# An antibody Fv against a putative pre-16S rRNA nuclease

This site on a putative pre-16S rRNA nuclease from Chloroflexota poses a mixed chemical problem. A binder meets a loop carrying a glutamate and exposed backbone, flanked by helices where greasy and polar side chains sit together. It has to cover nonpolar surface while replacing the hydrogen bonds that polar groups otherwise make with water.

Target sequence: MRILAVDPGAKRIGLALSDPTATIASPLEVLKHSSRPIDAATIAQIATENEAVKIVMGQSLDQDGKPTIEGRRAARLAAAIRMQTELPVEMWDEFGTTKAAVQARIDLGAPRSKRGGHQDELAAALILQSYLDAHSDE

Starting Fv: VH: EVQLVQSGAEVKKPGASVKVSCKASGYTFTVGRMHWVRQAPGQGLEWIGGIFPGIGKTIYRRKFQGRVTMTADTSTSTVYMELSSLRSEDTAVYYCARGLSSGSAYWGQGTLVTVSS VL: DVQVTQSPSSLSASVGDRVTITCRSSQSVLRRILGNMLSWYLHKPGKAPQLLIYEGSNRASGVPDRFSGSGSGTDFTLTISSLQPEDFATYYCMQKLYEPRTFGQGTKVEIK

Folding the sequences together gives this model.
């Protein structure tokens, strides 16, 4: 049972996919943002092609638990994906997970410049791995 | 405005085959799965199988294996279900259906297939 | 295949009655990652089935508040809090965790 995770950026969308036992997350690919309906259809198609049973969308919350600008964009994309597929779409806040997952996020982002390429799909894999770790006995 | 429009009613003799079409519109046809469900007179709903039009993968309920074939034509956004070696108990209304995780479900209008001698 | 059994097979009720239909699956249809993969449908002769409840307890778009779903794992319940004349129909539960997807045998609700 594979799970697809989405890290939606303003210009690029990172994707990650789990192994069939939903244990280990791996980077999958990066999509160039087009429009919300096109992005949603593309993500749903990739999920179908990879036989995913669920889509996990990276959530971004502020310190009061309210969505940031990025979090609202993610929620709108999730709603658009739900209009394209029967697969469940769950919002996931990576900072609401274990201390280890939070530290891994810090380590991944620390002292490097923000570049495209593999970093977007690595961020999606971090989101997915934190999700899988929180659901490890399923 | 998702719509699923099925072909018209059919009358067939035992041993024949029937091919029911389901034309989809209002969404990206290659995303997700299309299901086929039937209801025989006086009976409940029965899932027959499904097809993923984007990858061509099919899944059939065991009792229909060997008699059912589902295909998709992406150029016309149409799914087909063919049922062969028809028997009188195959008389039913056949539906194509698509569910969404947004809480919506779309069904074709149904196609009556009558199998009689 | 996962067997899904509804109870009762039929019932008669008056407008305004509370109606309860149960659905039991031979295997749990709960996965922690997916939730309860159980839906409820309404079906009237000559019409396509209508989704009422998905994922055990979520009301589908446009479905009145009088319909509610509850339960988890193997045991699920559809409740109609105040039966209306338009609720005369046959109701089906369906599990979609395992393939093949399987329906209950149906519950016919007749208005007295």
């Amino acid at each position: 049972m594979r799970i697809l995770a989405v890290d939606p950026g303003a210009k690029r969308i990172g994707l990650a996919l789990s192994d069939p036992t939903a244990t280990i997350a791996s980077p999958l690919e990066v999509l160039k943002h087009s429009s919300r309906p096109i992005d949603a259809a593309t993500i749903a198609q990739i999920a179908t092609e990879n036989e995913a049973v669920k889509i996990v969308m990276g959530q971004s919350l502020d310190q009061d638990g309210k969505p940031t600008i990025e979090g609202r964009r993610a929620a709108r994309l999730a709603a658009a994906i739900r209009m394209q597929t029967e697969l469940p779409v769950e919002m996931w806040d990576e900072f609401g997970t274990t201390k280890a997952a939070v530290q891994a996020r810090i380590d991944l982002g620390a002292p490097r410049s923000k570049r495209g390429g593999h970093q977007d799909e690595l961020a999606a894999a971090l989101i997915l791995q934190s999700y899988l770790d929180a659901h490890s006995d399923e | 405005e998702v719509q699923l429009v099925q072909s018209g009613a059919e009358v067939k003799k035992p041993g024949a085959s029937v091919k029911v079409s389901c034309k989809a519109s209002g969404y990206t046809f290659t995303v997700g799965r299309m299901h086929w469900v039937r209801q025989a007179p006086g009976q409940g709903l029965e899932w027959i199988g499904g097809i993923f039009p984007g990858i061509g993968k099919t899944i059939y309920r065991r009792k229909f294996q060997g008699r059912v074939t589902m295909t998709a034509d992406t150029s016309t956004s149409t799914v087909y279900m063919e049922l062969s070696s028809l028997r009188s108990e195959d008389t039913a209304v056949y539906y194509c259906a698509r569910g969404l995780s947004s809480g919506s479900a779309y069904w074709g209008q149904g196609t009556l297939v009558t199998v009689s001698s | 295949d996962v067997q899904v059994t509804q109870s009762p097979s039929s019932l008669s009720a008056s407008v305004g009655d509370r109606v309860t239909i149960t659905c039991r699956s031979s295997q749990s249809v709960l996965r922690r990652i997916l939730g309860n993969m159980l839906s409820w449908y309404l079906h009237k002769p000559g019409k396509a089935p209508q989704l009422l409840i998905y994922e055990g307890s979520n009301r589908a778009s446009g479905v009145p508040d009088r319909f509610s779903g509850s339960g988890s794992g193997t045991d699920f319940t559809l409740t109609i809090s105040s039966l209306q004349p338009e609720d005369f129909a046959t109701y089906y539960c369906m599990q979609k965790l395992y393939e093949p997807r399987t329906f209950g045998q149906g519950t016919k609700v007749e208005i007295k």

All structures and outcomes here are computed rather than measured, with each effect judged by comparing the scores of predicted interfaces. Binder residues are marked HC (heavy chain) or LC (light chain), and unmarked residues belong to the target. Numbering is sequential along each chain. Each variant is built on and compared with the baseline, the best design up to that point.

## The E86 loop and its flanks

LC K96→R changes a CDR-L3 lysine that has no stable contact with the target. The variant is superior by the score and becomes the baseline. The arginine forms a salt bridge with E86, probably because its longer reach and broad guanidinium group meet the carboxylate more easily.

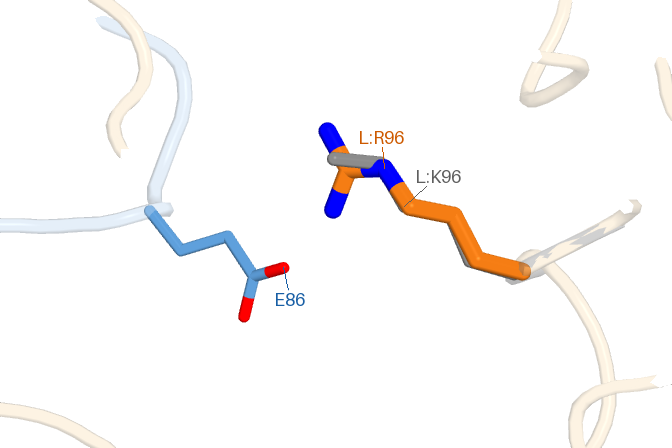
LC K96→R beside target E86, with the old side chain in gray, the new one in orange and the target in blue. Dashes in these pictures mark polar contacts in a single prediction; the text goes by what most predictions agree on, which may be fewer bonds.

HC F52→Y and HC L100→I come together, where the phenylalanine rests on T48 and the leucine covers M83, Q84 and T85. By the score the pair is far superior, and both are kept. The tyrosine stays on T48, while the isoleucine touches only M83. HC R98 and HC S101 gain hydrogen bonds to the backbone of M83 and R82 respectively, although other contacts disappear, including the HC K57 salt bridge to E51. The β-branched isoleucine may settle CDR-H3 against the target backbone, but neither mutation can be credited alone.

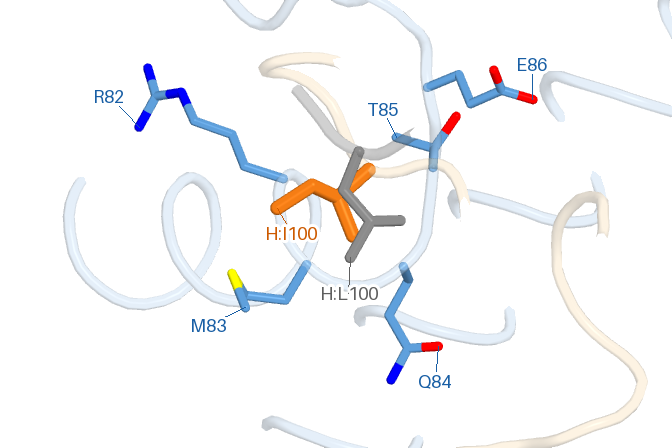
HC L100→I with target residues R82 through E86.

HC T28→H is paired with LC I33→G. The threonine grazes A41 and Q84, while the isoleucine nestles among M1, I3, Y131 and H135 and makes a backbone hydrogen bond to K54. The result is far inferior by the score, so the baseline stands. No reliable pose emerges from which to read new contacts. Stripping away a well-packed side chain is a plausible cause, though the histidine may contribute.

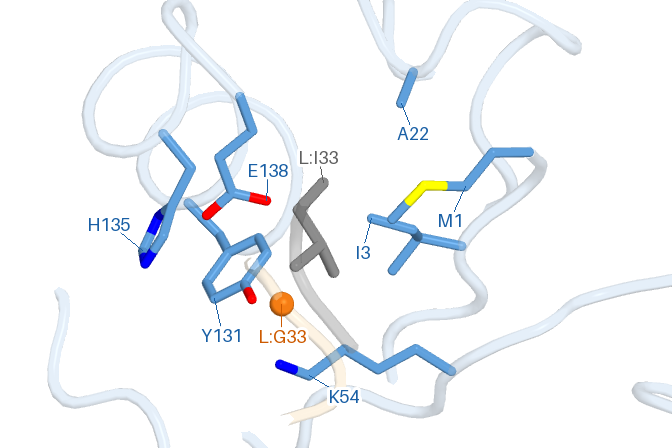
LC I33→G among target M1, I3, K54, Y131 and H135.

HC I55→E and HC I100→M replace one isoleucine that brushes Q45 and T48 and another that lies on M83. This combination proves far inferior and is dropped. The methionine still reaches M83, but the glutamate finds no lasting partner, and HC Y106 loses its contact with M83. An acid near E49 could be unfavorable, as could a more flexible side chain in CDR-H3.

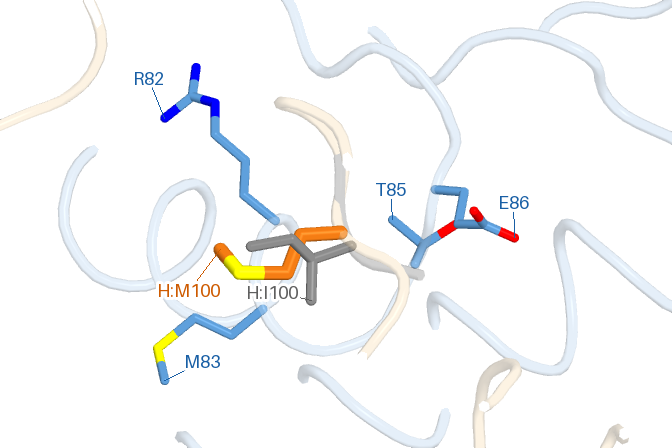
HC I100→M near target R82, M83, T85 and E86.

## The heavy-chain face

HC G99→H adds a side chain where glycine only skims T85 and E86. The score rates it far inferior, and glycine stays. Histidine makes little more contact itself, while HC R98 loses its hydrogen bond to the M83 backbone and HC Y106 leaves M83. Other CDR-H3 residues gain contacts, which suggests that the ring pushes the loop into a less suitable shape.

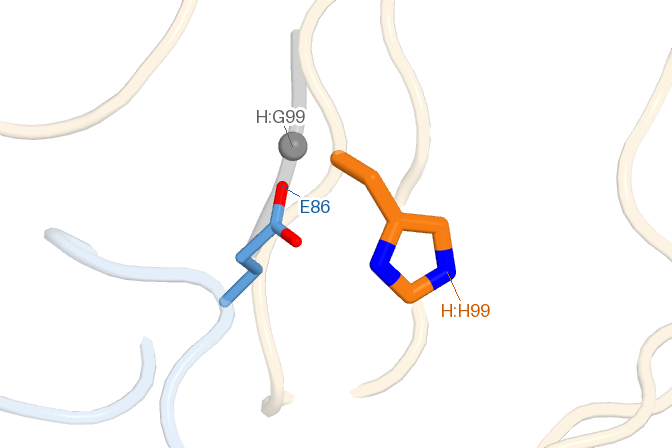
HC G99→H next to target E86.

HC S104→L alters a CDR-H3 serine with no consistent target contact. Leucine is superior by the score and joins the baseline. It touches E86 only lightly, so direct contacts do not explain the gain, and it may instead support the loop's conformation.

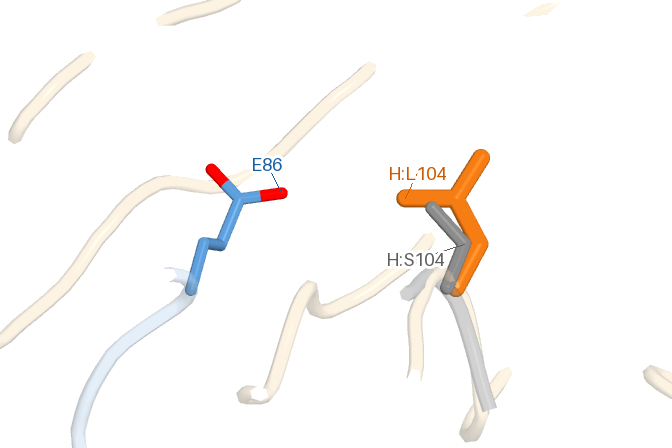
HC S104→L and target E86.

HC V31→Y enlarges a CDR-H1 valine that sits against A41, A44 and Q84. It comes out far inferior, and valine is retained. Tyrosine keeps A41 and Q84 but loses A44, while HC T28, HC H35 and HC Y52 lose their packing against A41, E86 and T48 respectively. The ring probably demands too much room and displaces its neighbors.

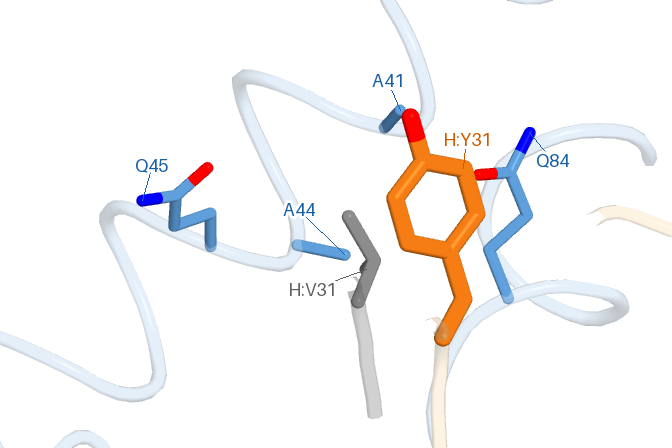
HC V31→Y facing target A41, A44, Q45 and Q84.

HC S101→Q replaces a serine that lies against R82, pairs backbone to backbone with R82 and T85, and hydrogen-bonds to the backbone of L87. Far inferior by the score, the variant is set aside. Glutamine preserves the R82 and T85 contacts but loses the bond to L87. A short hydroxyl side chain seems to fit a spacing that the longer amide cannot.

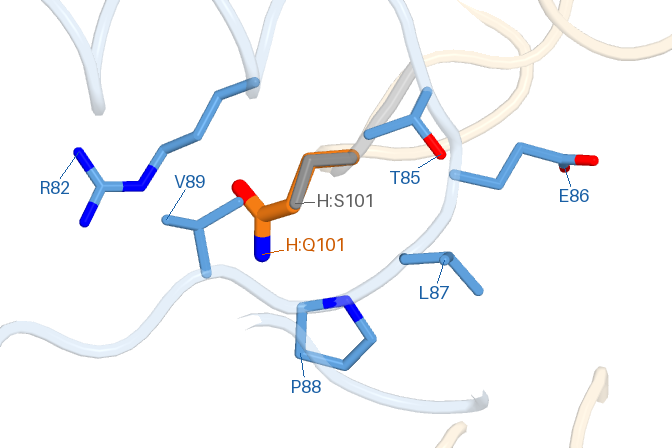
HC S101→Q with target R82 and T85 through V89.

## The light-chain edge

LC R32→W accompanies LC E55→D. The arginine hydrogen-bonds to the H135 backbone and leans on E138, while the glutamate just reaches P88. Together they are far inferior, and neither is kept. Tryptophan lies against H135 and E138 without the hydrogen bond, and the shorter aspartate has no stable contact. The missing bond may matter, but the two effects cannot be separated.

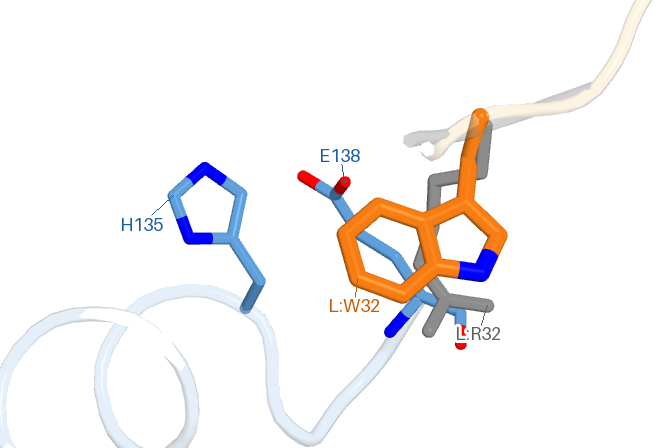
LC R32→W beside target H135 and E138.

## The center and its rim

HC R33→W and HC H35→R change two partners of E86: the arginine forms a salt bridge with it, and the histidine touches it and supplies a hydrogen bond. The score places this variant as superior, and both mutations enter the baseline. HC R35 now provides the salt bridge, with HC W33 against the same glutamate. HC I55 also settles onto Q45, T48 and E49. The pair appears to preserve charge pairing while allowing a closer fit.

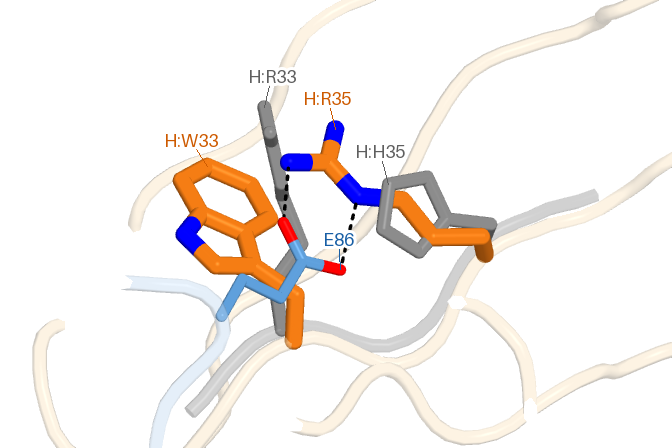
HC R33→W and HC H35→R around target E86.

HC I55→N and HC I100→L exchange the isoleucine on Q45, T48 and E49 and the one on M83. The outcome is far inferior by the score, leaving the baseline unchanged. Leucine holds M83, but asparagine has no persistent contact, and LC I33 slips off Y131 and H135. Lost nonpolar packing on the T48 helix is a likely factor, although altered branching at HC 100 may also count.

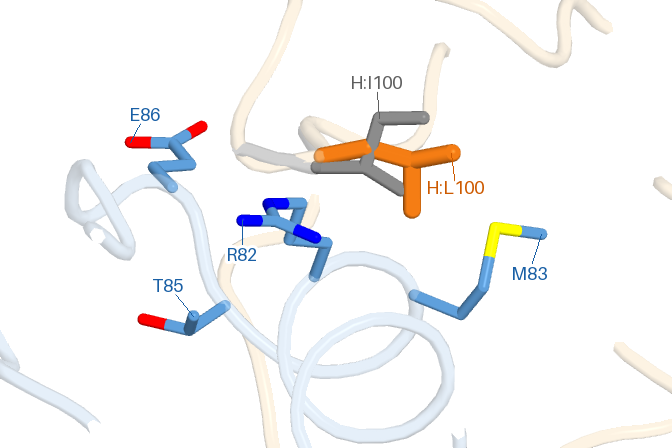
HC I100→L near target R82, M83, T85 and E86.

HC R98→S shortens an arginine that hydrogen-bonds to Q84 and to the backbone of M83. Serine is far inferior and is not adopted. The prediction gives no dependable placement for this variant. Presumably serine is too short to make those bonds, and the arginine may also brace the base of CDR-H3.

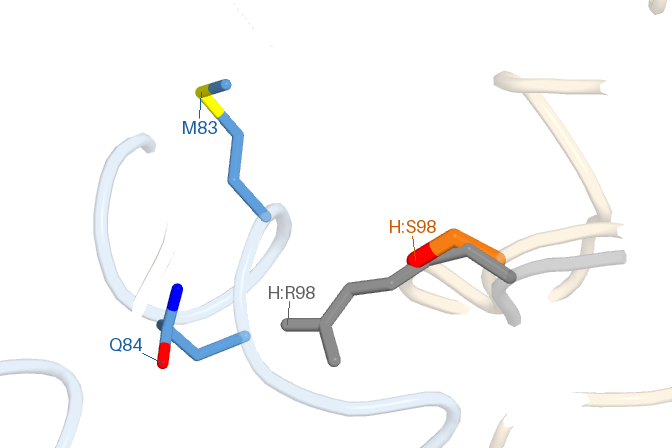
HC R98→S with target M83 and Q84.

LC E55→I puts a nonpolar side chain in place of the CDR-L2 glutamate that grazes P88. By the score it is far inferior, so glutamate remains. Isoleucine gains contact with V53, but HC R98 loses its bond to the M83 backbone and LC I33 leaves Y131. The new contact may come at the cost of shifting the whole Fv.

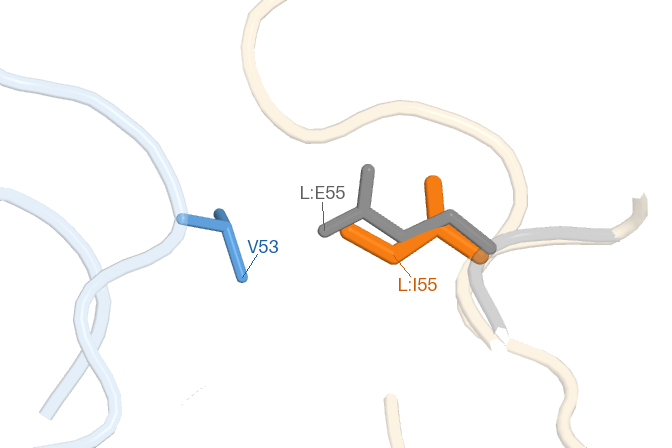
LC E55→I near target V53, with the old binder laid onto the new pose.

HC W33→R and HC S102→D replace the tryptophan on E86 and a serine with no steady partner. This variant scores as far inferior and is discarded. Aspartate forms a salt bridge with R82, yet the arginine hardly reaches E86, and HC I55 loses Q45, T48 and E49. With HC R35 already engaging E86, another arginine may crowd the site with positive charge, though the aspartate could share the blame.

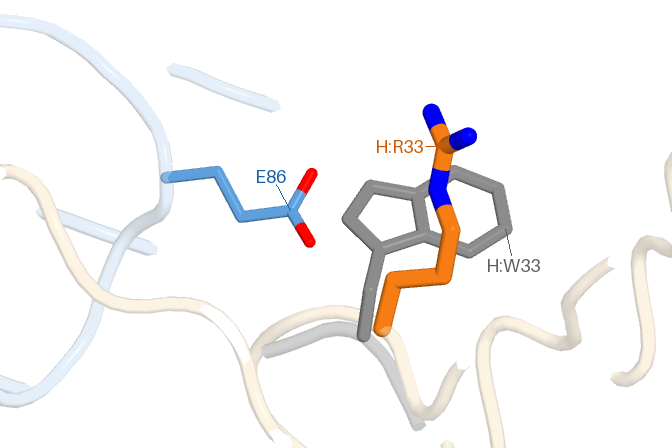
HC W33→R beside target E86.

## The whole interface

The best design carries LC K96→R together with HC R33→W, HC H35→R, HC F52→Y, HC L100→I and HC S104→L. It is far superior to the start by the score, and its interface is predicted with confidence.

Final Fv: VH: EVQLVQSGAEVKKPGASVKVSCKASGYTFTVGWMRWVRQAPGQGLEWIGGIYPGIGKTIYRRKFQGRVTMTADTSTSTVYMELSSLRSEDTAVYYCARGISSGLAYWGQGTLVTVSS VL: DVQVTQSPSSLSASVGDRVTITCRSSQSVLRRILGNMLSWYLHKPGKAPQLLIYEGSNRASGVPDRFSGSGSGTDFTLTISSLQPEDFATYYCMQRLYEPRTFGQGTKVEIK

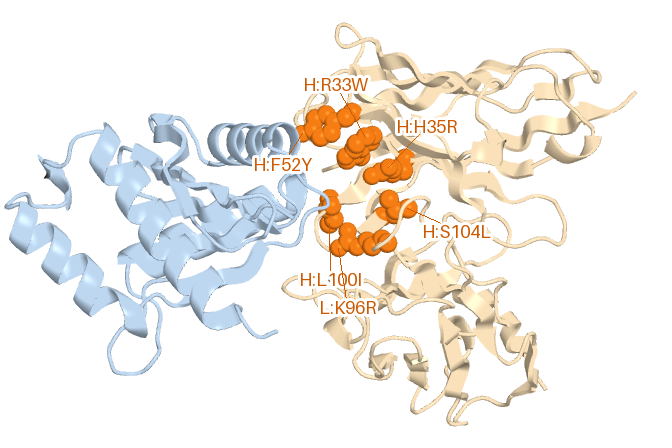
The final complex, with the target in pale blue, the binder in pale orange and side chains that differ from the start as orange spheres.

The predictions favor well-placed arginines around E86: HC R35 and LC R101 for salt bridges and LC R96 for its backbone, with aromatic HC W33 alongside. Along R82 to L87, they favor hydrogen bonds from a long arginine at HC 98 and a short serine at HC 101. The same loop does best with glycine at HC 99, leucine at HC 104, and HC I100 and HC Y106 covering M83.

On the flanks, the preferred contacts are largely nonpolar. Compact HC V31 meets A41, HC Y52 and HC I55 lie on the T48 helix, and LC I33 sits among M1, I3, Y131 and H135, while LC R32 adds hydrogen bonds to the target backbone. Apart from HC V31, these flank preferences rest on paired mutations and are less certain.

The predictions disfavor bulk at HC 31, HC 99 and HC 101, a shortened side chain at HC 98, and isoleucine in place of LC E55. They also caution against adding a salt bridge or nonpolar contact when established contacts elsewhere are lost with it.